Designing a minibinder against a bacterial SAP domain-containing protein

The target is a bacterial SAP domain-containing protein, possibly just one domain of it. Its binding site spans helices and a connecting loop, with aromatic, aliphatic and charged side chains. All structures and binding effects described here are computed, and none has been measured.

Target sequence: MSVNARDLLVLHTNVNRLVGEEIFANKCLANNDVQIMNSIKKLIEAELLTTTNDFEVSIYKKTRPELQSILKSFGIKTTGNKPDLIKRIDDNFHIINNLDLPYVYIPTKKGEEILKKTEYLTSFIYSYKISLERAYYMVENYIDENCDDKVAEIYKFEFQRRYENGEFDFNDLYDFELNALIEHYTKKVKRLW

Starting binder sequence: MREVILDTIRFFERYMDDQLRKVERKYKREGDYEALERARRETRGAYERIVRRLREILAELDR

Backbone model:
Amino acid sequence: MSVNARDLLVLHTNVNRLVGEEIFANKCLANNDVQIMNSIKKLIEAELLTTTNDFEVSIYKKTRPELQSILKSFGIKTTGNKPDLIKRIDDNFHIINNLDLPYVYIPTKKGEEILKKTEYLTSFIYSYKISLERAYYMVENYIDENCDDKVAEIYKFEFQRRYENGEFDFNDLYDFELNALIEHYTKKVKRLW
Amino acid sequence: MREVILDTIRFFERYMDDQLRKVERKYKREGDYEALERARRETRGAYERIVRRLREILAELDR
Repeated sequence: MSVNARDLLVLHTNVNRLVGEEIFANKCLANNDVQIMNSIKKLIEAELLTTTNDFEVSIYKKTRPELQSILKSFGIKTTGNKPDLIKRIDDNFHIINNLDLPYVYIPTKKGEEILKKTEYLTSFIYSYKISLERAYYMVENYIDENCDDKVAEIYKFEFQRRYENGEFDFNDLYDFELNALIEHYTKKVKRLW
Repeated sequence: MREVILDTIRFFERYMDDQLRKVERKYKREGDYEALERARRETRGAYERIVRRLREILAELDR
């Protein structure tokens, strides 16, 4: 399989997105549409990603006004929040027979496993000295696949490298990787709350 | 997660100790006690700020 770290980032950023609205990472990393679609193609060929227009996935891509418009066109109550509107459409599915359900990217079972194993990649889009590719290389070659916190292990590996090379500028106000690790821990603790 | 953060603290504490030993070796040869104590204070201060931030995160975790 020729799927690389950038392809895997495309997997992370395009799961649960509409077909035709593909992105590379986020708005700050605008990329060539051809490169994105090559990655999508590779992910589908590797059986990590697929598409569906199943109701339970596709209907959530519609906005609240779109859902209201659908219900109104069949003479059905349009009040309530988005989950209420979707439930009502579902309950009346037998009479709402020309519903436009757009295709959405979803992971395969294999893709779900890869998403779990590679979640750390999303932490290295903007890193100063640890590129996406370098983080991937570290995990594949030096870091226990089953460790509890791959992001922390990647940063500790970098700090050990700095120590061994005599690079000792650990001013916490100006060290991007140190602050990123501290913020990583801070976010994990707050998520437990 | 507690152990991962504690391991990181231990890493920086070990790193601080190694740096303090290097500072001592350098300034002992020069005989400048004032420069030695200044260098020790600056080194310890930098690493202790890092460790303090990590321990604050542990305190939030231990709640």

The binder has 63 residues and meets the site with two helices. Below, residues numbered up to 63 are the binder's, and all higher numbers are the target's.

Step 1 makes V4N in helix 1, and I57V and E60N in helix 2. V4 rests on target Y185, I57 rests on I182 and Y185, and E60 grazes V189. Is this variant an improvement or a regression over the starting binder?

Prediction: An improvement, and all three substitutions carry forward. N4 stays against Y185 and hydrogen bonds to E153, K156 and Y185. V57 keeps only Y185, and N60 remains peripheral. Binder T43 and R49 gain contacts with F170 and L173 respectively, while R53 loses its salt bridge to D172. The new hydrogen bonds plausibly help, though this step cannot separate the substitutions.

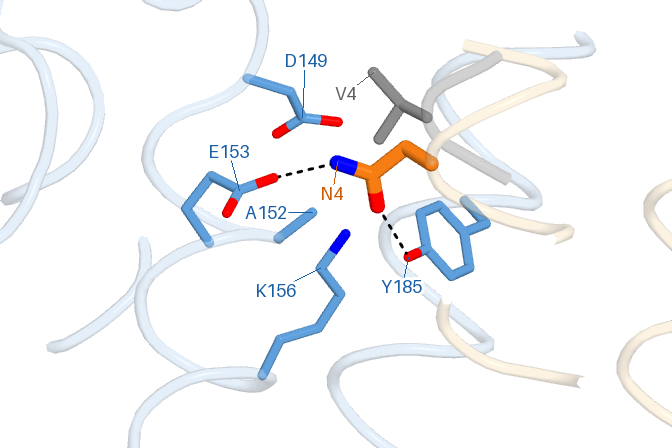
V4N beside target E153, K156 and Y185, with the old side chain gray, the new one orange and target residues blue. Throughout, dashed lines are the polar contacts of just the one model drawn; a bond that most other predictions lack is treated as absent in the text.

Step 2 combines N4D, I5P and Y15L in helix 1. N4 bonds to target E153, K156 and Y185, I5 lies against Y185, and Y15 against Y163 and F168. Is the combination favorable or unfavorable for binding?

Prediction: Strongly unfavorable, with no reliable bound arrangement. Aspartate may repel E153, proline may distort the helix, and leucine covers less aromatic surface than tyrosine. Any of these could contribute.

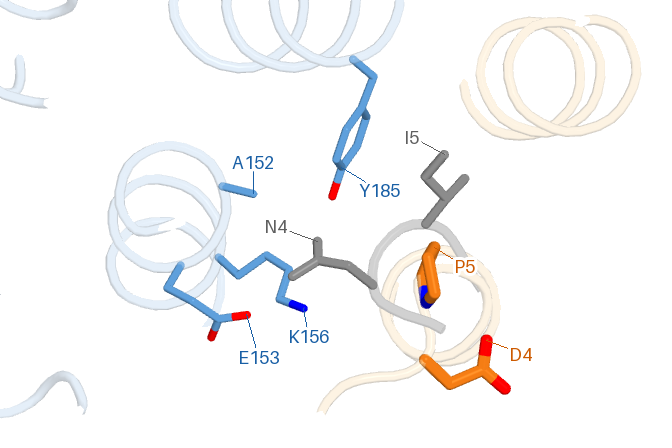
N4D and I5P overlaid on the earlier design's pose, near target E153, K156 and Y185.

Step 3 makes I5Y, F12I and Q19Y in helix 1. I5 touches target Y185, F12 sits among F159, F168 and L178, and Q19 only brushes F170. Does binding survive intact?

Prediction: No, it weakens greatly, and the binder's placement becomes uncertain. Removing the F12 ring from its hydrophobic cluster is one possible cause, but either new tyrosine could also fit poorly.

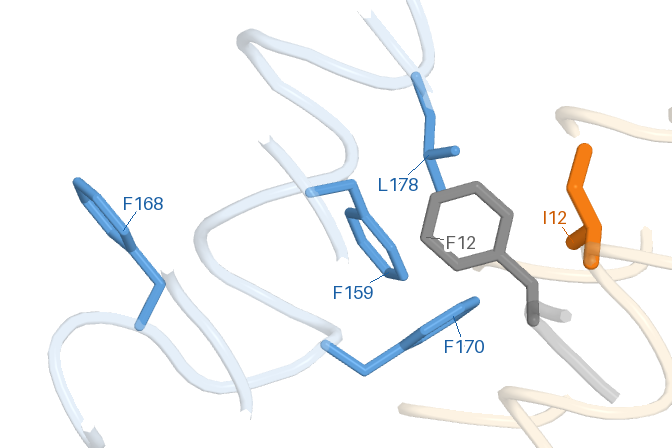
F12I among target F159, F168, F170 and L178.

Step 4 makes V57H in helix 2, where valine leans on target Y185. Would this variant bind more weakly or more strongly than the best design so far?

Prediction: Much more weakly, most likely. No dependable complex emerges. The larger, more polar histidine probably fits badly where a compact hydrocarbon meets the tyrosine ring.

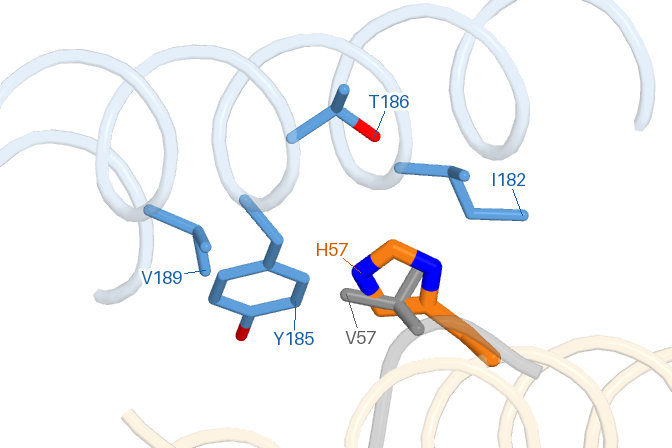
V57H near target I182, Y185, T186 and V189.

Step 5 makes I5G, removing a helix 1 side chain that lies on target Y185. Can this variant out-bind the best design so far?

Prediction: No, it falls far short and has no well-defined position on the target. Glycine offers no side chain to Y185 and tends to loosen helices, and both effects may matter.

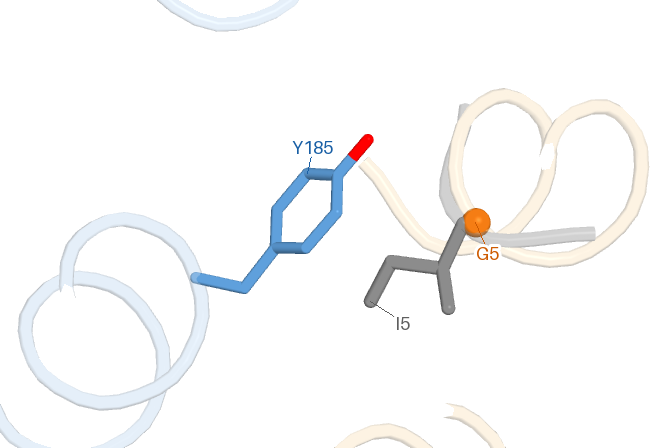
I5G overlaid on the earlier design's pose, beside target Y185.

Step 6 makes A46L in helix 2, where alanine hardly reaches F170 in the target's loop. For binding, is this an improvement or a regression?

Prediction: An improvement, and A46L is kept. L46 settles against target N171. Elsewhere, N4 adds a backbone hydrogen bond to Y185 and D7 gains a salt bridge with K156, while T43 loses F170. The longer side chain seems to close a gap to the loop and may adjust how the whole binder sits.

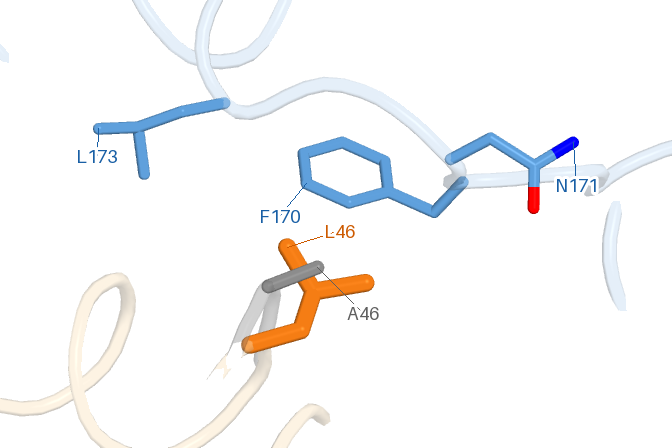
A46L beside target F170, N171 and L173.

Step 7 makes N4F, Y15F and M16L in helix 1. N4 bonds to target E153 and Y185 and touches K156. Y15 contacts Y163, F168 and F170 and hydrogen bonds to the F168 backbone, while M16 has no consistent partner. Is this set favorable or unfavorable?

Prediction: Strongly unfavorable, leaving no trustworthy complex to inspect. Both phenylalanines remove hydrogen-bonding groups, a plausible cost, although the blame cannot be divided here.

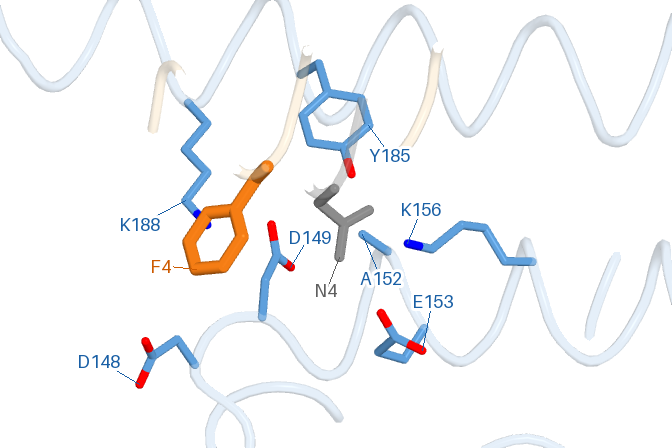
N4F near target D149, A152, E153, K156 and Y185.

Step 8 makes D18N in helix 1. The aspartate touches target Y163 and hydrogen bonds to it. Does binding survive this substitution intact?

Prediction: No, it weakens. N18 keeps both interactions, but binder F11 loses contact with Y163. A neutral amide may accept a weaker hydrogen bond than a carboxylate does, though the contacts at position 18 alone do not explain the result.

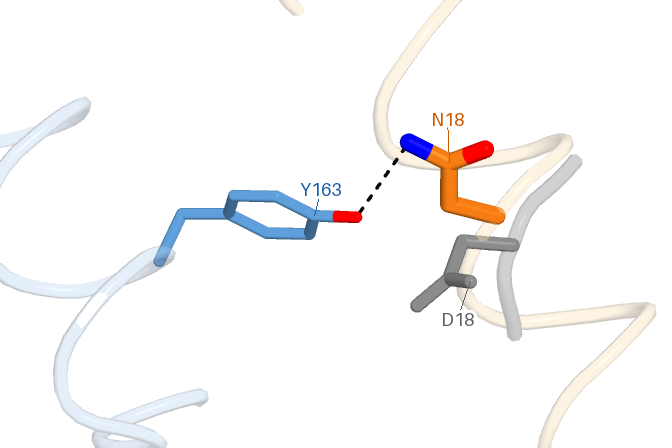
D18N beside target Y163.

Step 9 makes N4L, replacing the amide that bonds to target E153 and Y185 with a hydrocarbon of similar size. Would binding be weaker or stronger than in the best design so far?

Prediction: Much weaker, most likely. L4 nestles against D149, A152 and Y185, and binder M1 also reaches Y185, but the hydrogen bonds at position 4 disappear. Added packing apparently cannot replace polar bonding beside this charged patch.

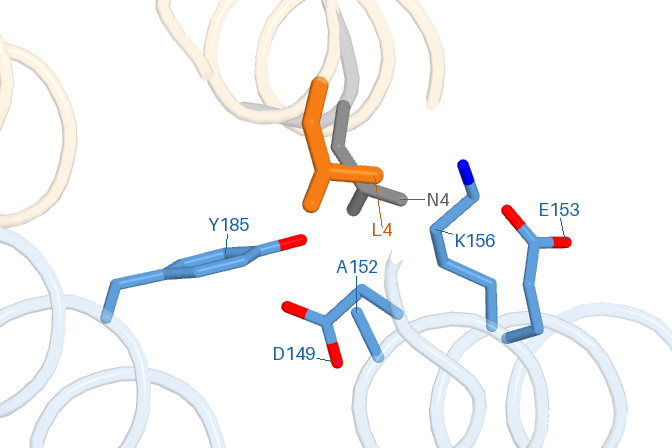
N4L among target D149, A152, E153, K156 and Y185.

Step 10 makes N4V, restoring the starting residue where asparagine contacts target E153, K156 and Y185. Can this variant out-bind the best design so far?

Prediction: No, it falls far short. V4 touches only Y185, and binder F11 loses Y163. This reversal isolates position 4 and, together with N4L, suggests that asparagine's hydrogen bonds are what make it valuable.

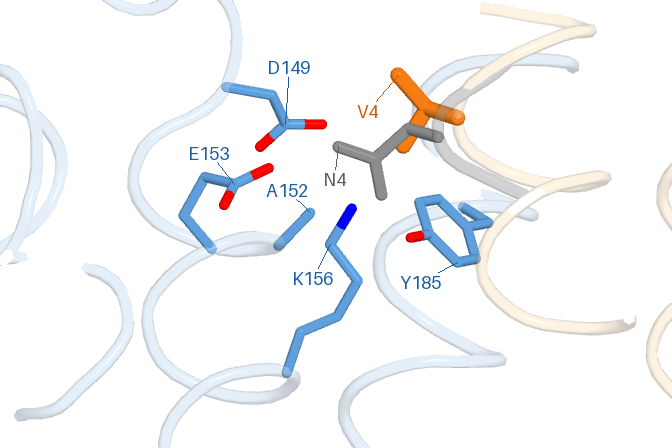
N4V near target E153, K156 and Y185.

Step 11 makes R49F, L54F and V57W in helix 2. R49 lies against target L173, while L54 and V57 both meet Y185. Is the variant an improvement or a regression?

Prediction: A large regression, with no convincing placement of the binder. The bulky rings at 54 and 57 may crowd the target helix around Y185, and replacing R49 could also contribute.

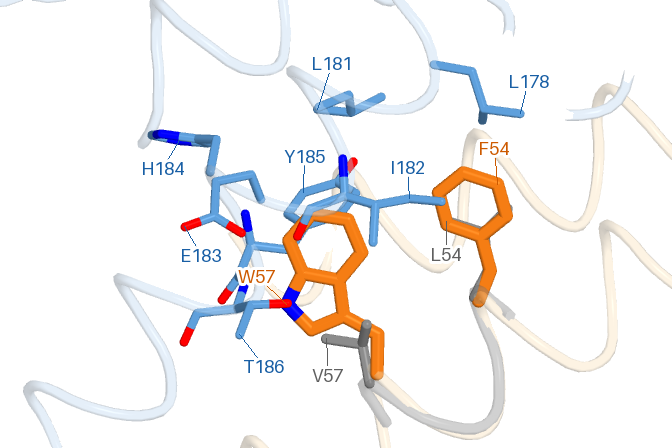
V57W and L54F overlaid on the earlier design's pose, near target L178, L181, I182 and Y185.

Step 12 makes V57M, putting a longer, flexible side chain where valine touches target Y185. Is this favorable or unfavorable for binding?

Prediction: Strongly unfavorable, and the bound geometry is unresolved. Methionine is hydrophobic, so polarity cannot explain both this result and V57H. Limited room, or a need for valine's branched shape, would fit both.

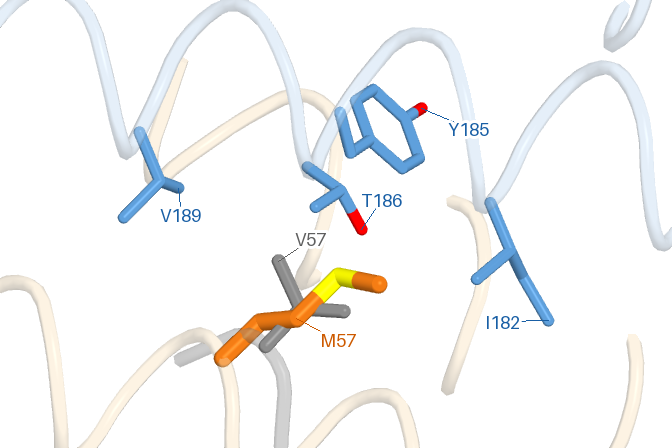
V57M near target I182, Y185, T186 and V189.

Step 13 combines I5Y, Y15M and R49M. I5 contacts target Y185, Y15 engages Y163, F168 and F170, and R49 touches L173. Does binding come through intact?

Prediction: No, it weakens sharply, and no clear binding mode remains. Losing the ring and hydroxyl of Y15 may be costly. I5Y also appears in step 3, but neither step tests it alone.

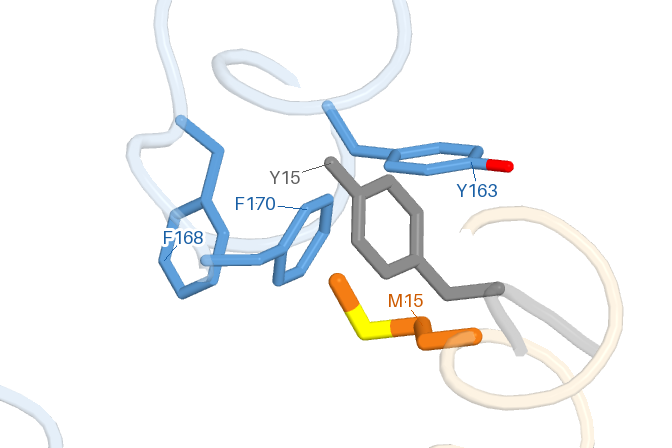
Y15M beside target Y163, F168 and F170.

Step 14 makes F11S, F12M and Y15F in helix 1. F11 touches target F159, Q160, Y163 and F168, and F12 touches F159, F168, F170 and L178. Y15 adjoins them and bonds to the F168 backbone. Would this variant bind more weakly or more strongly?

Prediction: Far more weakly, most likely, with no dependable fit to the site. Removing two rings and a hydroxyl at once probably leaves too little to hold the target's aromatic patch.

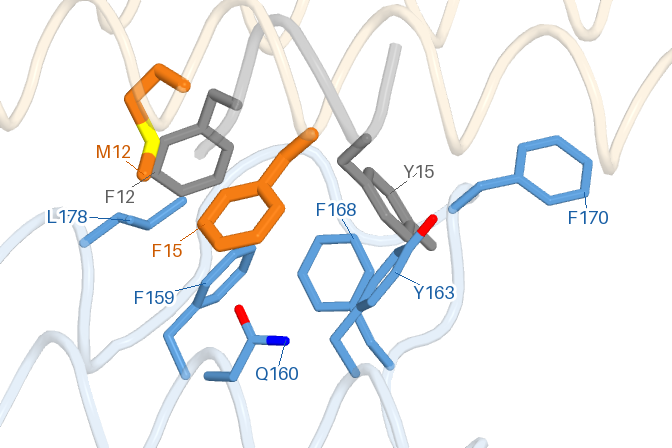
Y15F and F12M among target F159, Y163, F168, F170 and L178.

Step 15 makes N4G, F11V and L54V. N4 bonds to target E153 and Y185, F11 covers the patch around F159, and L54 rests on Y185. Can this variant out-bind the best design so far?

Prediction: No, it falls far short, and the binder cannot be placed reliably. All three residues shrink, which probably sacrifices both hydrogen bonding and hydrophobic contact.

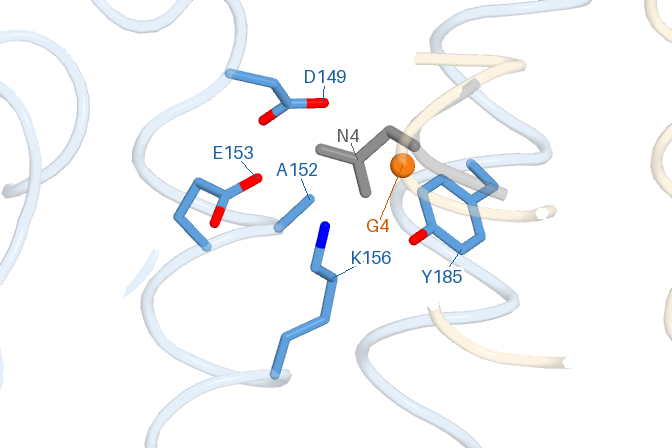
N4G overlaid on the earlier design's pose, near target E153, K156 and Y185.

Step 16 makes F11M, replacing the ring that meets target F159, Q160, Y163 and F168. Is this an improvement or a regression over the best design so far?

Prediction: An improvement, and F11M is kept. M11 lies against K156 and F159. Binder Y15 now touches Q160 and hydrogen bonds to its side chain and backbone, while D7 loses its salt bridge with K156. Flexible methionine may preserve hydrophobic contact while making room for Y15.

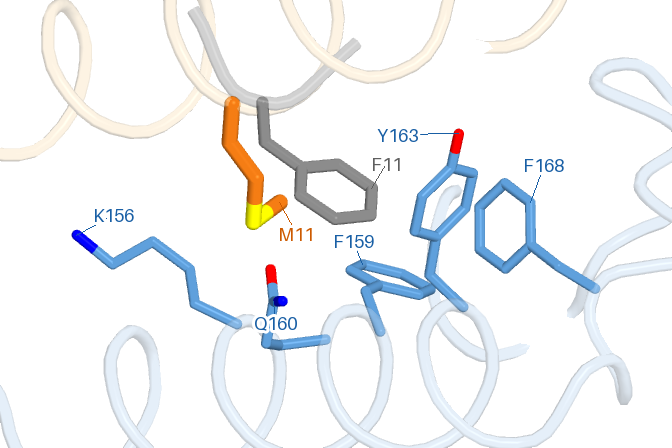
F11M among target K156, F159, Q160, Y163 and F168.

The best design overall carries V4N, F11M, A46L, I57V and E60N. It is predicted to bind far better than the starting binder, and its interface is modelled with confidence.

Final binder sequence: MRENILDTIRMFERYMDDQLRKVERKYKREGDYEALERARRETRGLYERIVRRLREVLANLDR

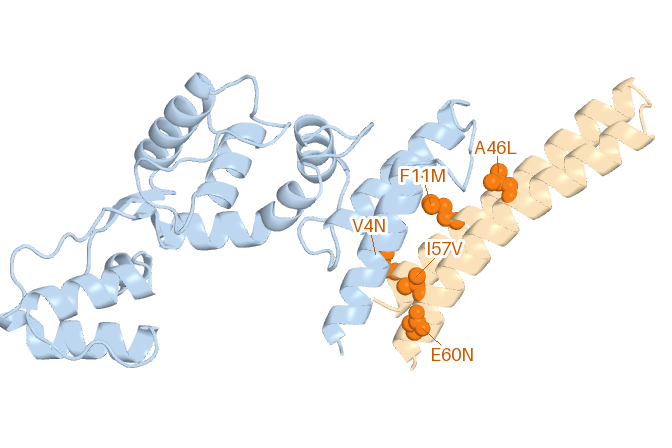
The whole final complex, with the target pale blue, the binder pale orange and side chains that differ from the start as orange spheres.

The predictions favor a binder that surrounds target Y185 with I5, T8, L54 and V57, while N4 hydrogen bonds to that tyrosine and to the charged E153 and K156. Position 4 does best with a small, neutral amide, and position 57 with a compact, branched hydrophobic residue.

At the target's aromatic patch, they favor flexible methionine at 11 and aspartate at 18. F12 lies against F159, F170 and L178, and Y15 against Q160, Y163 and F168. Both look worth keeping, although neither is changed alone. Toward the target's loop, leucine at 46 is preferred to alanine, with R49, I50 and R53 making further contacts nearby.

The predictions argue against hydrophobic residues at 4, glycine at 5, asparagine at 18, and histidine or methionine at 57. Proline at 5 and added aromatic bulk around Y185 also look risky, though that evidence comes only from combined substitutions.